The target is a Post-SET domain-containing protein from Chlamydomonas, possibly just one domain of it.

Target sequence: MIQNFGASEVLAQPNYLTMQTGPDSHIVLEPAYLLNINHSCAPNTFWNTATMQFEALEEVAAGAELTFFYPSTEWDMETPFDCRCGAAACLGRIAGAKHLCDQQFARYRFNQHILDARARAQAM

Starting nanobody, the binder, numbered sequentially like the target: EVQLQASGGGLVQPGGSLRLSCAASGIDLSDAAMSWYRQAPGKQREVVATINYLGVTVYQDSVEGRFTISRDMAKNTVYLQMNSLKPEDTAVYFCNAIDFNRANKEYWGQGTQVTVSS

Folding the sequences together gives this model.
């Protein structure tokens, strides 16, 4: 299953409603119900900011919550939180991809702007 | 059905080498993170090395410089070359896959015993 998402606003700075789509690009998701999709360390969707589409990674049972891995789009989150997703390999603290160790980073798929940000950080 | 077939374990003297293989079916290595784990008697299972879909490799500090994880995309197989083996490397070694197309579901192969003994 592949679904389009859009932006009702595009901002240069993040806020509590935004998803990062580039190094200085943050969007308020459209349609608005997408704002309610929670983080999981064992996500069932992947959100592609280059195509503005998300896809189910496996068949999602009727009534099951849709989730994605927030660090796959967020480099350095304004509002970190303690994750309660219940996954066996749960990361605990979610603060964006910048804060992942190499072992954690290798276990996930990321958007290109995150890969680019990591490469810049490692060159410093 | 995802299957991971690990092989290549054995008995070797300190300083020796072994090469472990993990043949995967039901999963494409371009869609996965592949790891080798090990578990010594009475210890927790621990990650030894990982190679992801980008070919990026990560090693546990205690094996870096001695072990090399690699993959053959055509054979859909992951390898662990283990050099300069030490008694503390003695463990059952397991191949692990995280399938990015199946909600990061983990799959485990059967273990292969590595014993380093003088």
């Amino acid at each position: 299953m592949i679904q389009n998402f859009g932006a009702s606003e595009v901002l240069a700075q993040p806020n509590y409603l935004t998803m990062q789509t580039g190094p200085d690009s943050h969007i308020v998701l459209e349609p608005a119900y997408l704002l309610n999709i929670n983080h999981s360390c064992a996500p069932n969707t992947f959100w592609n900011t280059a195509t503005m589409q998300f896809e189910a990674l496996e068949e999602v049972a009727a009534g099951a919550e849709l989730t994605f891995f927030y660090p796959s789009t967020e480099w350095d989150m304004e509002t970190p939180f303690d994750c309660r997703c219940g996954a066996a390999a749960c990361l605990g603290r979610i603060a964006g991809a910048k804060h992942l160790c190499d072992q954690q980073f290798a276990r996930y798929r990321f958007n290109q702007h995150i890969l680019d940000a990591r490469a810049r950080a490692q060159a410093m | 059905e995802v299957q991971l077939q690990a092989s290549g374990g054995g008995l070797v003297q300190p300083g020796g080498s072994l090469r472990l293989s993990c043949a995967a079916s039901g999963i494409d290595l371009s869609d996965a993170a592949m790891s080798w784990y090990r578990q010594a008697p009475g210890k927790q299972r621990e990650v030894v090395a990982t190679i992801n879909y980008l070919g990026v490799t990560v090693y546990q500090d205690s094996v870096e410089g001695r072990f090399t994880i690699s993959r053959d995309m055509a054979k859909n197989t992951v390898y662990l070359q283990m050099n300069s083996l030490k008694p503390e490397d003695t463990a059952v070694y397991f191949c692990n896959a995280i399938d990015f197309n199946r909600a990061n579901k983990e799959y485990w192969g059967q273990g292969t015993q590595v014993t380093v003994s003088s």

All structures and binding effects here are computed, and none comes from experiment.

## Trial 1: Tyr53Phe

Binder Tyr53, in CDR2, rests against target Arg109 and hydrogen-bonds to the backbone of target Phe110. With phenylalanine there, computed binding goes down sharply and the nanobody cannot be placed reliably. The mutation removes only the hydroxyl, which suggests that the hydrogen bond is an important anchor.

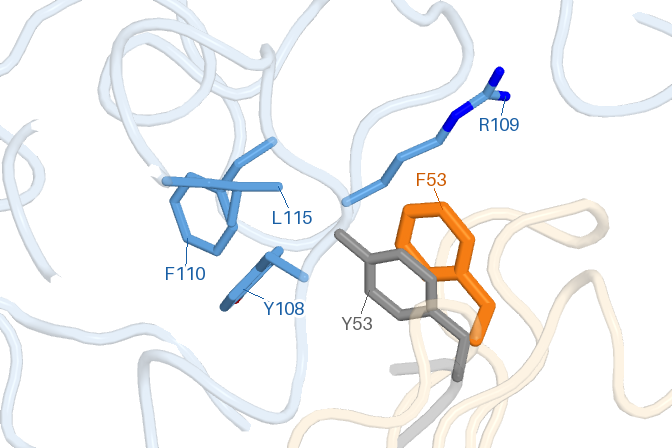
Tyr53Phe beside target Arg109 and Phe110, with the old side chain gray, the new one orange and target residues blue. Throughout, dashed lines are the polar contacts of just the one model drawn; some don't hold up in repeat predictions, and the text doesn't count them.

## Trial 2: Val58Ile

Also in CDR2, binder Val58 lies against Asp102 and Gln103 of a target helix. Isoleucine is predicted to destabilize the complex, and its docking is uncertain. There may be little room for an extra carbon.

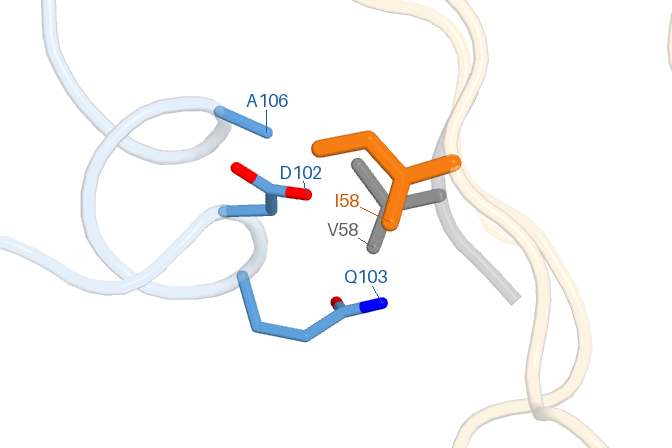
Val58Ile with target Asp102, Gln103 and Ala106.

## Trial 3: Tyr53Trp

Tryptophan replaces the binder tyrosine that touches target Arg109 and Phe110. Computed binding goes down steeply, leaving no dependable model. The larger ring has a hydrogen-bond donor, but probably cannot position it as tyrosine does.

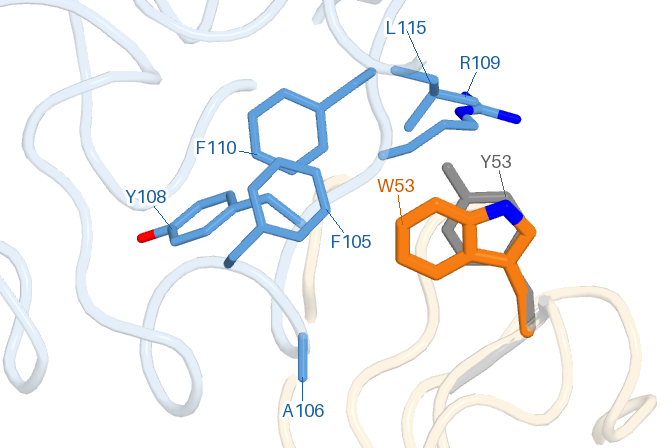
Tyr53Trp laid onto the earlier design's pose, near target Arg109, Phe110 and Leu115.

## Trial 4: Ala33Asn

Binder Ala33, in CDR1, only grazes target Ala106 and Arg107. Asparagine is predicted to destabilize the complex severely, and no clear binding mode emerges. The gap may be too narrow for an amide.

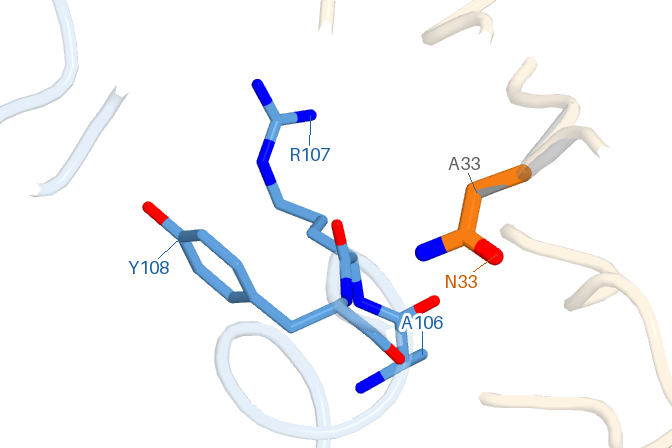
Ala33Asn laid onto the earlier design's pose, near target Ala106 and Arg107.

## Trial 5: Ala33Ile

The same alanine, at the edge of target Ala106 and Arg107, now becomes isoleucine. Computed binding goes down a long way, again without a reliable pose. Since polar and nonpolar replacements both fare poorly, size is the likelier problem.

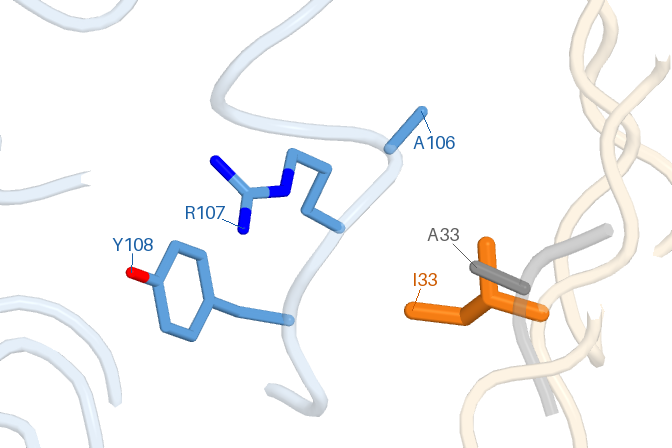
Ala33Ile with target Ala106, Arg107 and Tyr108.

## Trial 6: Asn101Phe

In CDR3, binder Asn101 makes glancing contact with target Leu57, Glu58 and Arg109. Phenylalanine is predicted to destabilize the complex greatly, and the interface is left undefined. A rigid, nonpolar ring may suit these largely charged surroundings poorly.

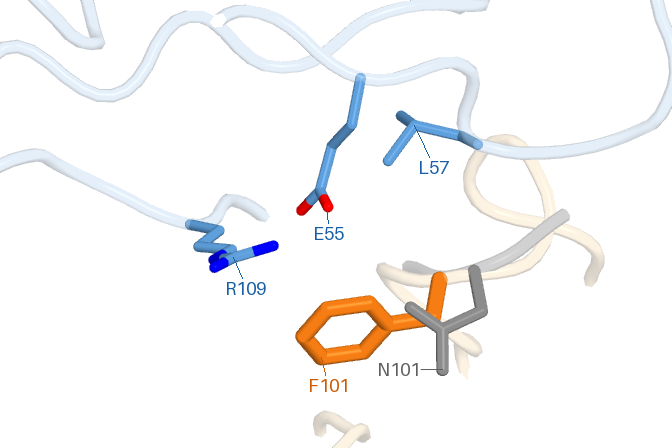
Asn101Phe with target Glu55, Leu57 and Arg109.

## Trial 7: Ile98Leu

Binder Ile98, in CDR3, leans on target Arg107. With its isomer leucine, computed binding goes down and the placement becomes doubtful. Hydrophobicity hardly changes, so the loss of branching at the beta carbon may be responsible.

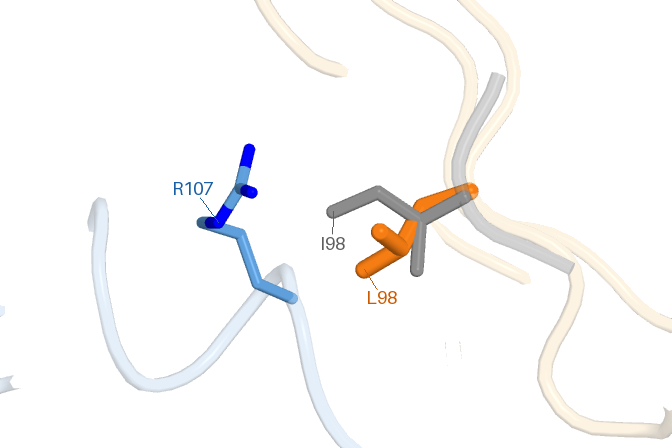
Ile98Leu beside target Arg107.

## Trial 8: Val58Ala

This mutation trims the binder valine that meets target Asp102 and Gln103. It is predicted to destabilize the complex and yields no trustworthy pose. With both larger and smaller side chains losing ground, valine seems a close fit.

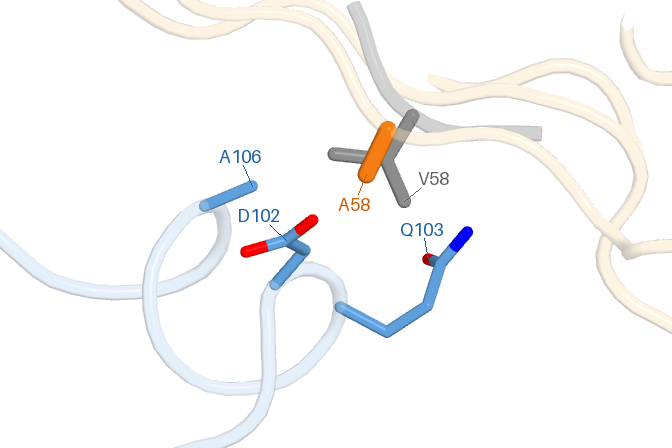
Val58Ala with target Asp102, Gln103 and Ala106.

## Trial 9: Asn101Arg

Arginine replaces the binder asparagine that skims target Leu57, Glu58 and Arg109. Computed binding goes up, and this becomes the working design.

Arg101 forms a salt bridge with Glu55 on a target strand. That pairing apparently outweighs the nearby positive charge of target Arg109 and the loss of binder Arg102's contact with target Glu58. Unlike phenylalanine, arginine brings flexibility and a charge that complements the acidic patch.

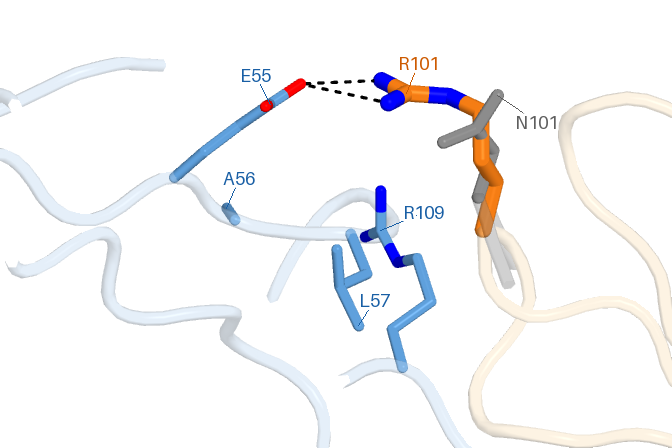
Asn101Arg with target Glu55, Leu57 and Arg109.

## Trial 10: Asn52Ser

Binder Asn52, in CDR2, sits against target Ala106. Serine is predicted to stabilize the complex and joins Arg101 in the working design.

Ser52 keeps that contact, while binder Ala33 now presses on target Arg107 and binder Thr50 on target Ala106. A hydrogen bond from binder Asn104 to the target Arg107 backbone is lost. The smaller side chain probably lets its neighbors settle closer to the helix.

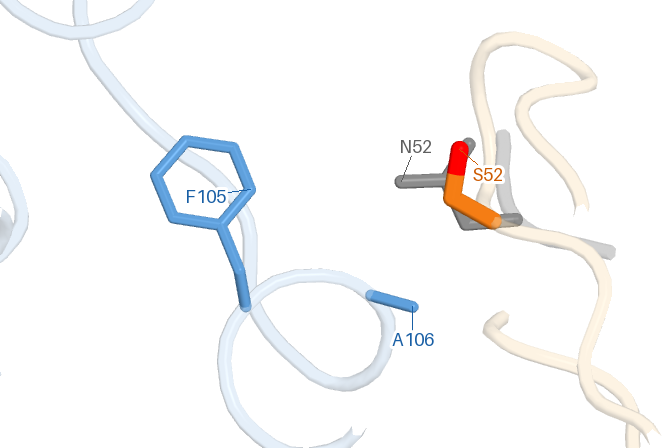
Asn52Ser with target Phe105 and Ala106.

## Trial 11: Ala103Gln

Binder Ala103, in CDR3, just brushes target Ala42 and Pro43. With glutamine, computed binding goes up, and the mutation is carried forward alongside Arg101 and Ser52.

The longer side chain lies against target Pro43 and Asn44, and the residue hydrogen-bonds to the backbone of target Glu58 and Glu59. Binder Arg102 also gains contact with Glu59. Glutamine's reach and polar amide likely let it engage both target loops at once.

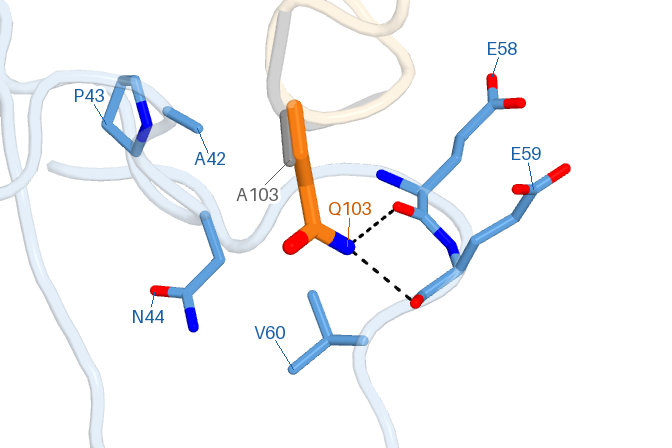
Ala103Gln with target Pro43, Asn44, Glu58 and Glu59.

## Trial 12: Phe100Gln

Binder Phe100, in CDR3, spreads across target Arg107, Tyr108 and Arg109. Glutamine is predicted to destabilize the complex heavily, and no convincing arrangement is found. An aromatic face can pack against arginines and attract their charge, which an amide probably cannot match.

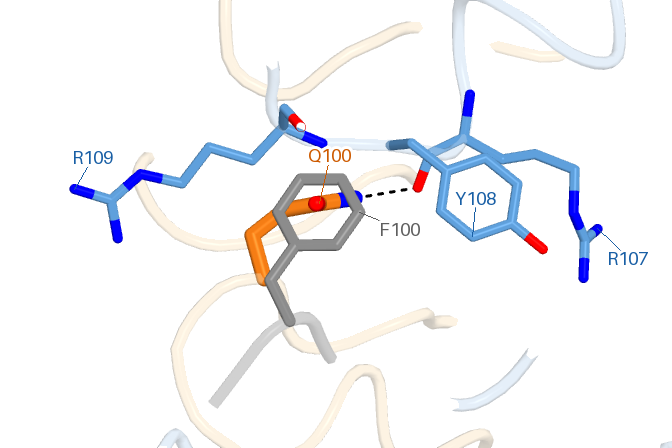
Phe100Gln with target Arg107, Tyr108 and Arg109.

## Trial 13: Phe100Pro

Proline takes the place of the binder ring covering target Arg107 through Arg109. Computed binding goes down markedly, with the pose unresolved. Losing the broad aromatic surface is again the likely cause, and proline may also distort the loop.

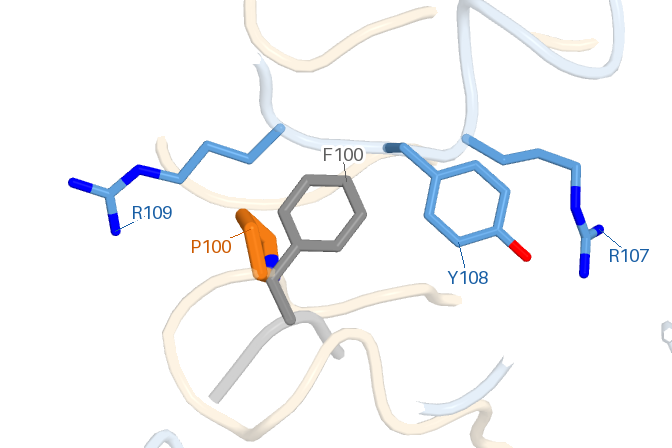
Phe100Pro with target Arg107, Tyr108 and Arg109.

## Trial 14: Val58Glu

Glutamate replaces the binder valine next to target Asp102 and Gln103. Relative to the working design, this is predicted to destabilize the complex strongly. Glu58 of the binder still touches Asp102, bringing two negative charges together. Repulsion probably compounds the poor fit suggested by the other replacements here.

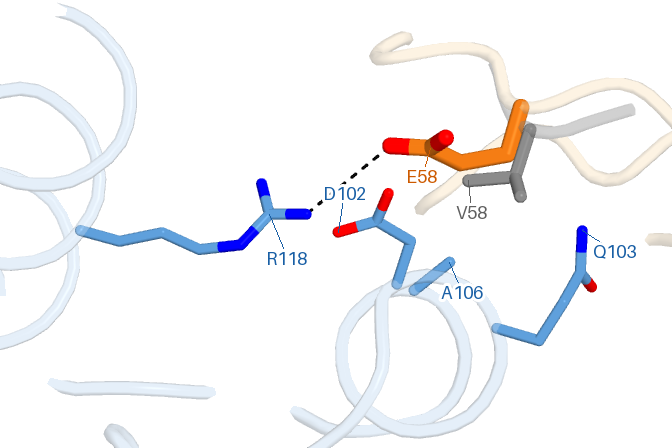
Val58Glu with target Asp102, Gln103 and Arg118.

## Trial 15: Gln103Gly

Glycine replaces binder Gln103, which contacts target Pro43 and Asn44 and the backbone of Glu58 and Glu59. Computed binding goes down substantially. Only faint contact with target Ala42 and Pro43 remains, and binder Arg101 loses a salt bridge it makes with target Glu58 in the working design. The glutamine may therefore also steady its neighbors in CDR3.

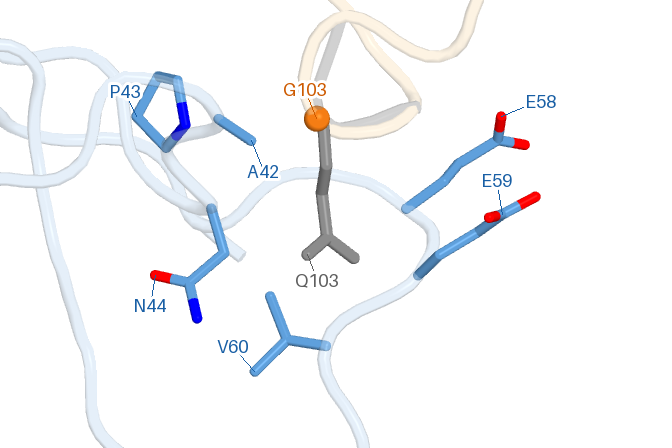
Gln103Gly with target Pro43, Asn44, Glu58 and Glu59.

## Trial 16: Phe100Asn

Asparagine stands in for the binder phenylalanine on target Arg107, Tyr108 and Arg109. The mutation is predicted to destabilize the complex by a wide margin, with no credible docking. Every nonaromatic replacement tried points to the ring's importance.

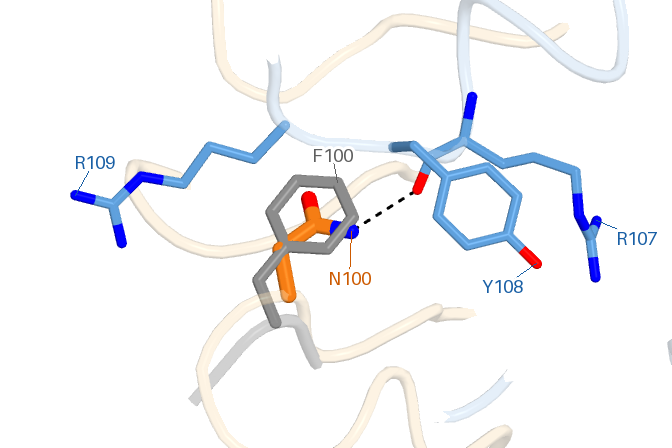
Phe100Asn with target Arg107, Tyr108 and Arg109.

## Trial 17: Ile98Val

Binder Ile98, against target Arg107, is shortened to valine. Computed binding is essentially unchanged, and the working design keeps isoleucine. Val98 hardly reaches Arg107, so that contact seems dispensable. Valine shares the beta branching that leucine lacks, hinting that local shape matters more than reach.

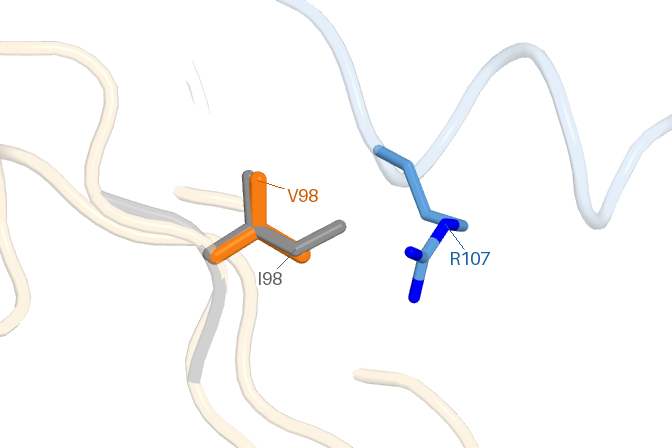
Ile98Val beside target Arg107.

## What the target wants

The best design carries Asn52Ser + Asn101Arg + Ala103Gln. Its computed binding is far above that of the start, and its interface is modelled with confidence.

Final sequence: EVQLQASGGGLVQPGGSLRLSCAASGIDLSDAAMSWYRQAPGKQREVVATISYLGVTVYQDSVEGRFTISRDMAKNTVYLQMNSLKPEDTAVYFCNAIDFRRQNKEYWGQGTQVTVSS

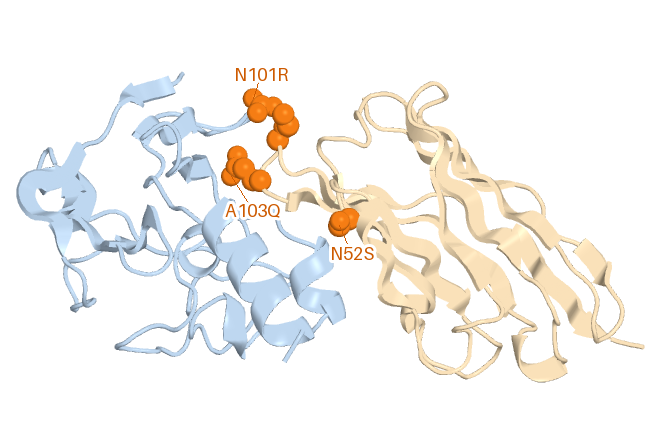
The whole final complex, with the target pale blue, the binder pale orange and side chains that differ from the start as orange spheres.

Around target Ala106 through Phe110, the predictions favor aromatic anchors with small neighbors. Binder Phe100 covers Arg107 through Arg109, and binder Tyr53 adds its hydrogen bond to the Phe110 backbone. Small residues at binder positions 33 and 52 appear to allow close approach, while valine is preferred at 58 and a beta-branched residue at 98. Target Arg107 also takes a hydrogen bond from binder Tyr37 and a salt bridge from binder Glu106, though neither was varied.

At the target's acidic patch, the predictions favor long, positive or polar side chains. Binder Arg101 pairs with target Glu55 and Glu58, and binder Arg102 with target Glu58 and Glu59. Binder Gln103 links that loop's backbone to target Pro43 and Asn44.

On the binder, they argue against replacing either aromatic anchor, adding bulk at 33, putting phenylalanine at 101, removing the side chain at 103, or placing a negative charge at 58 beside target Asp102.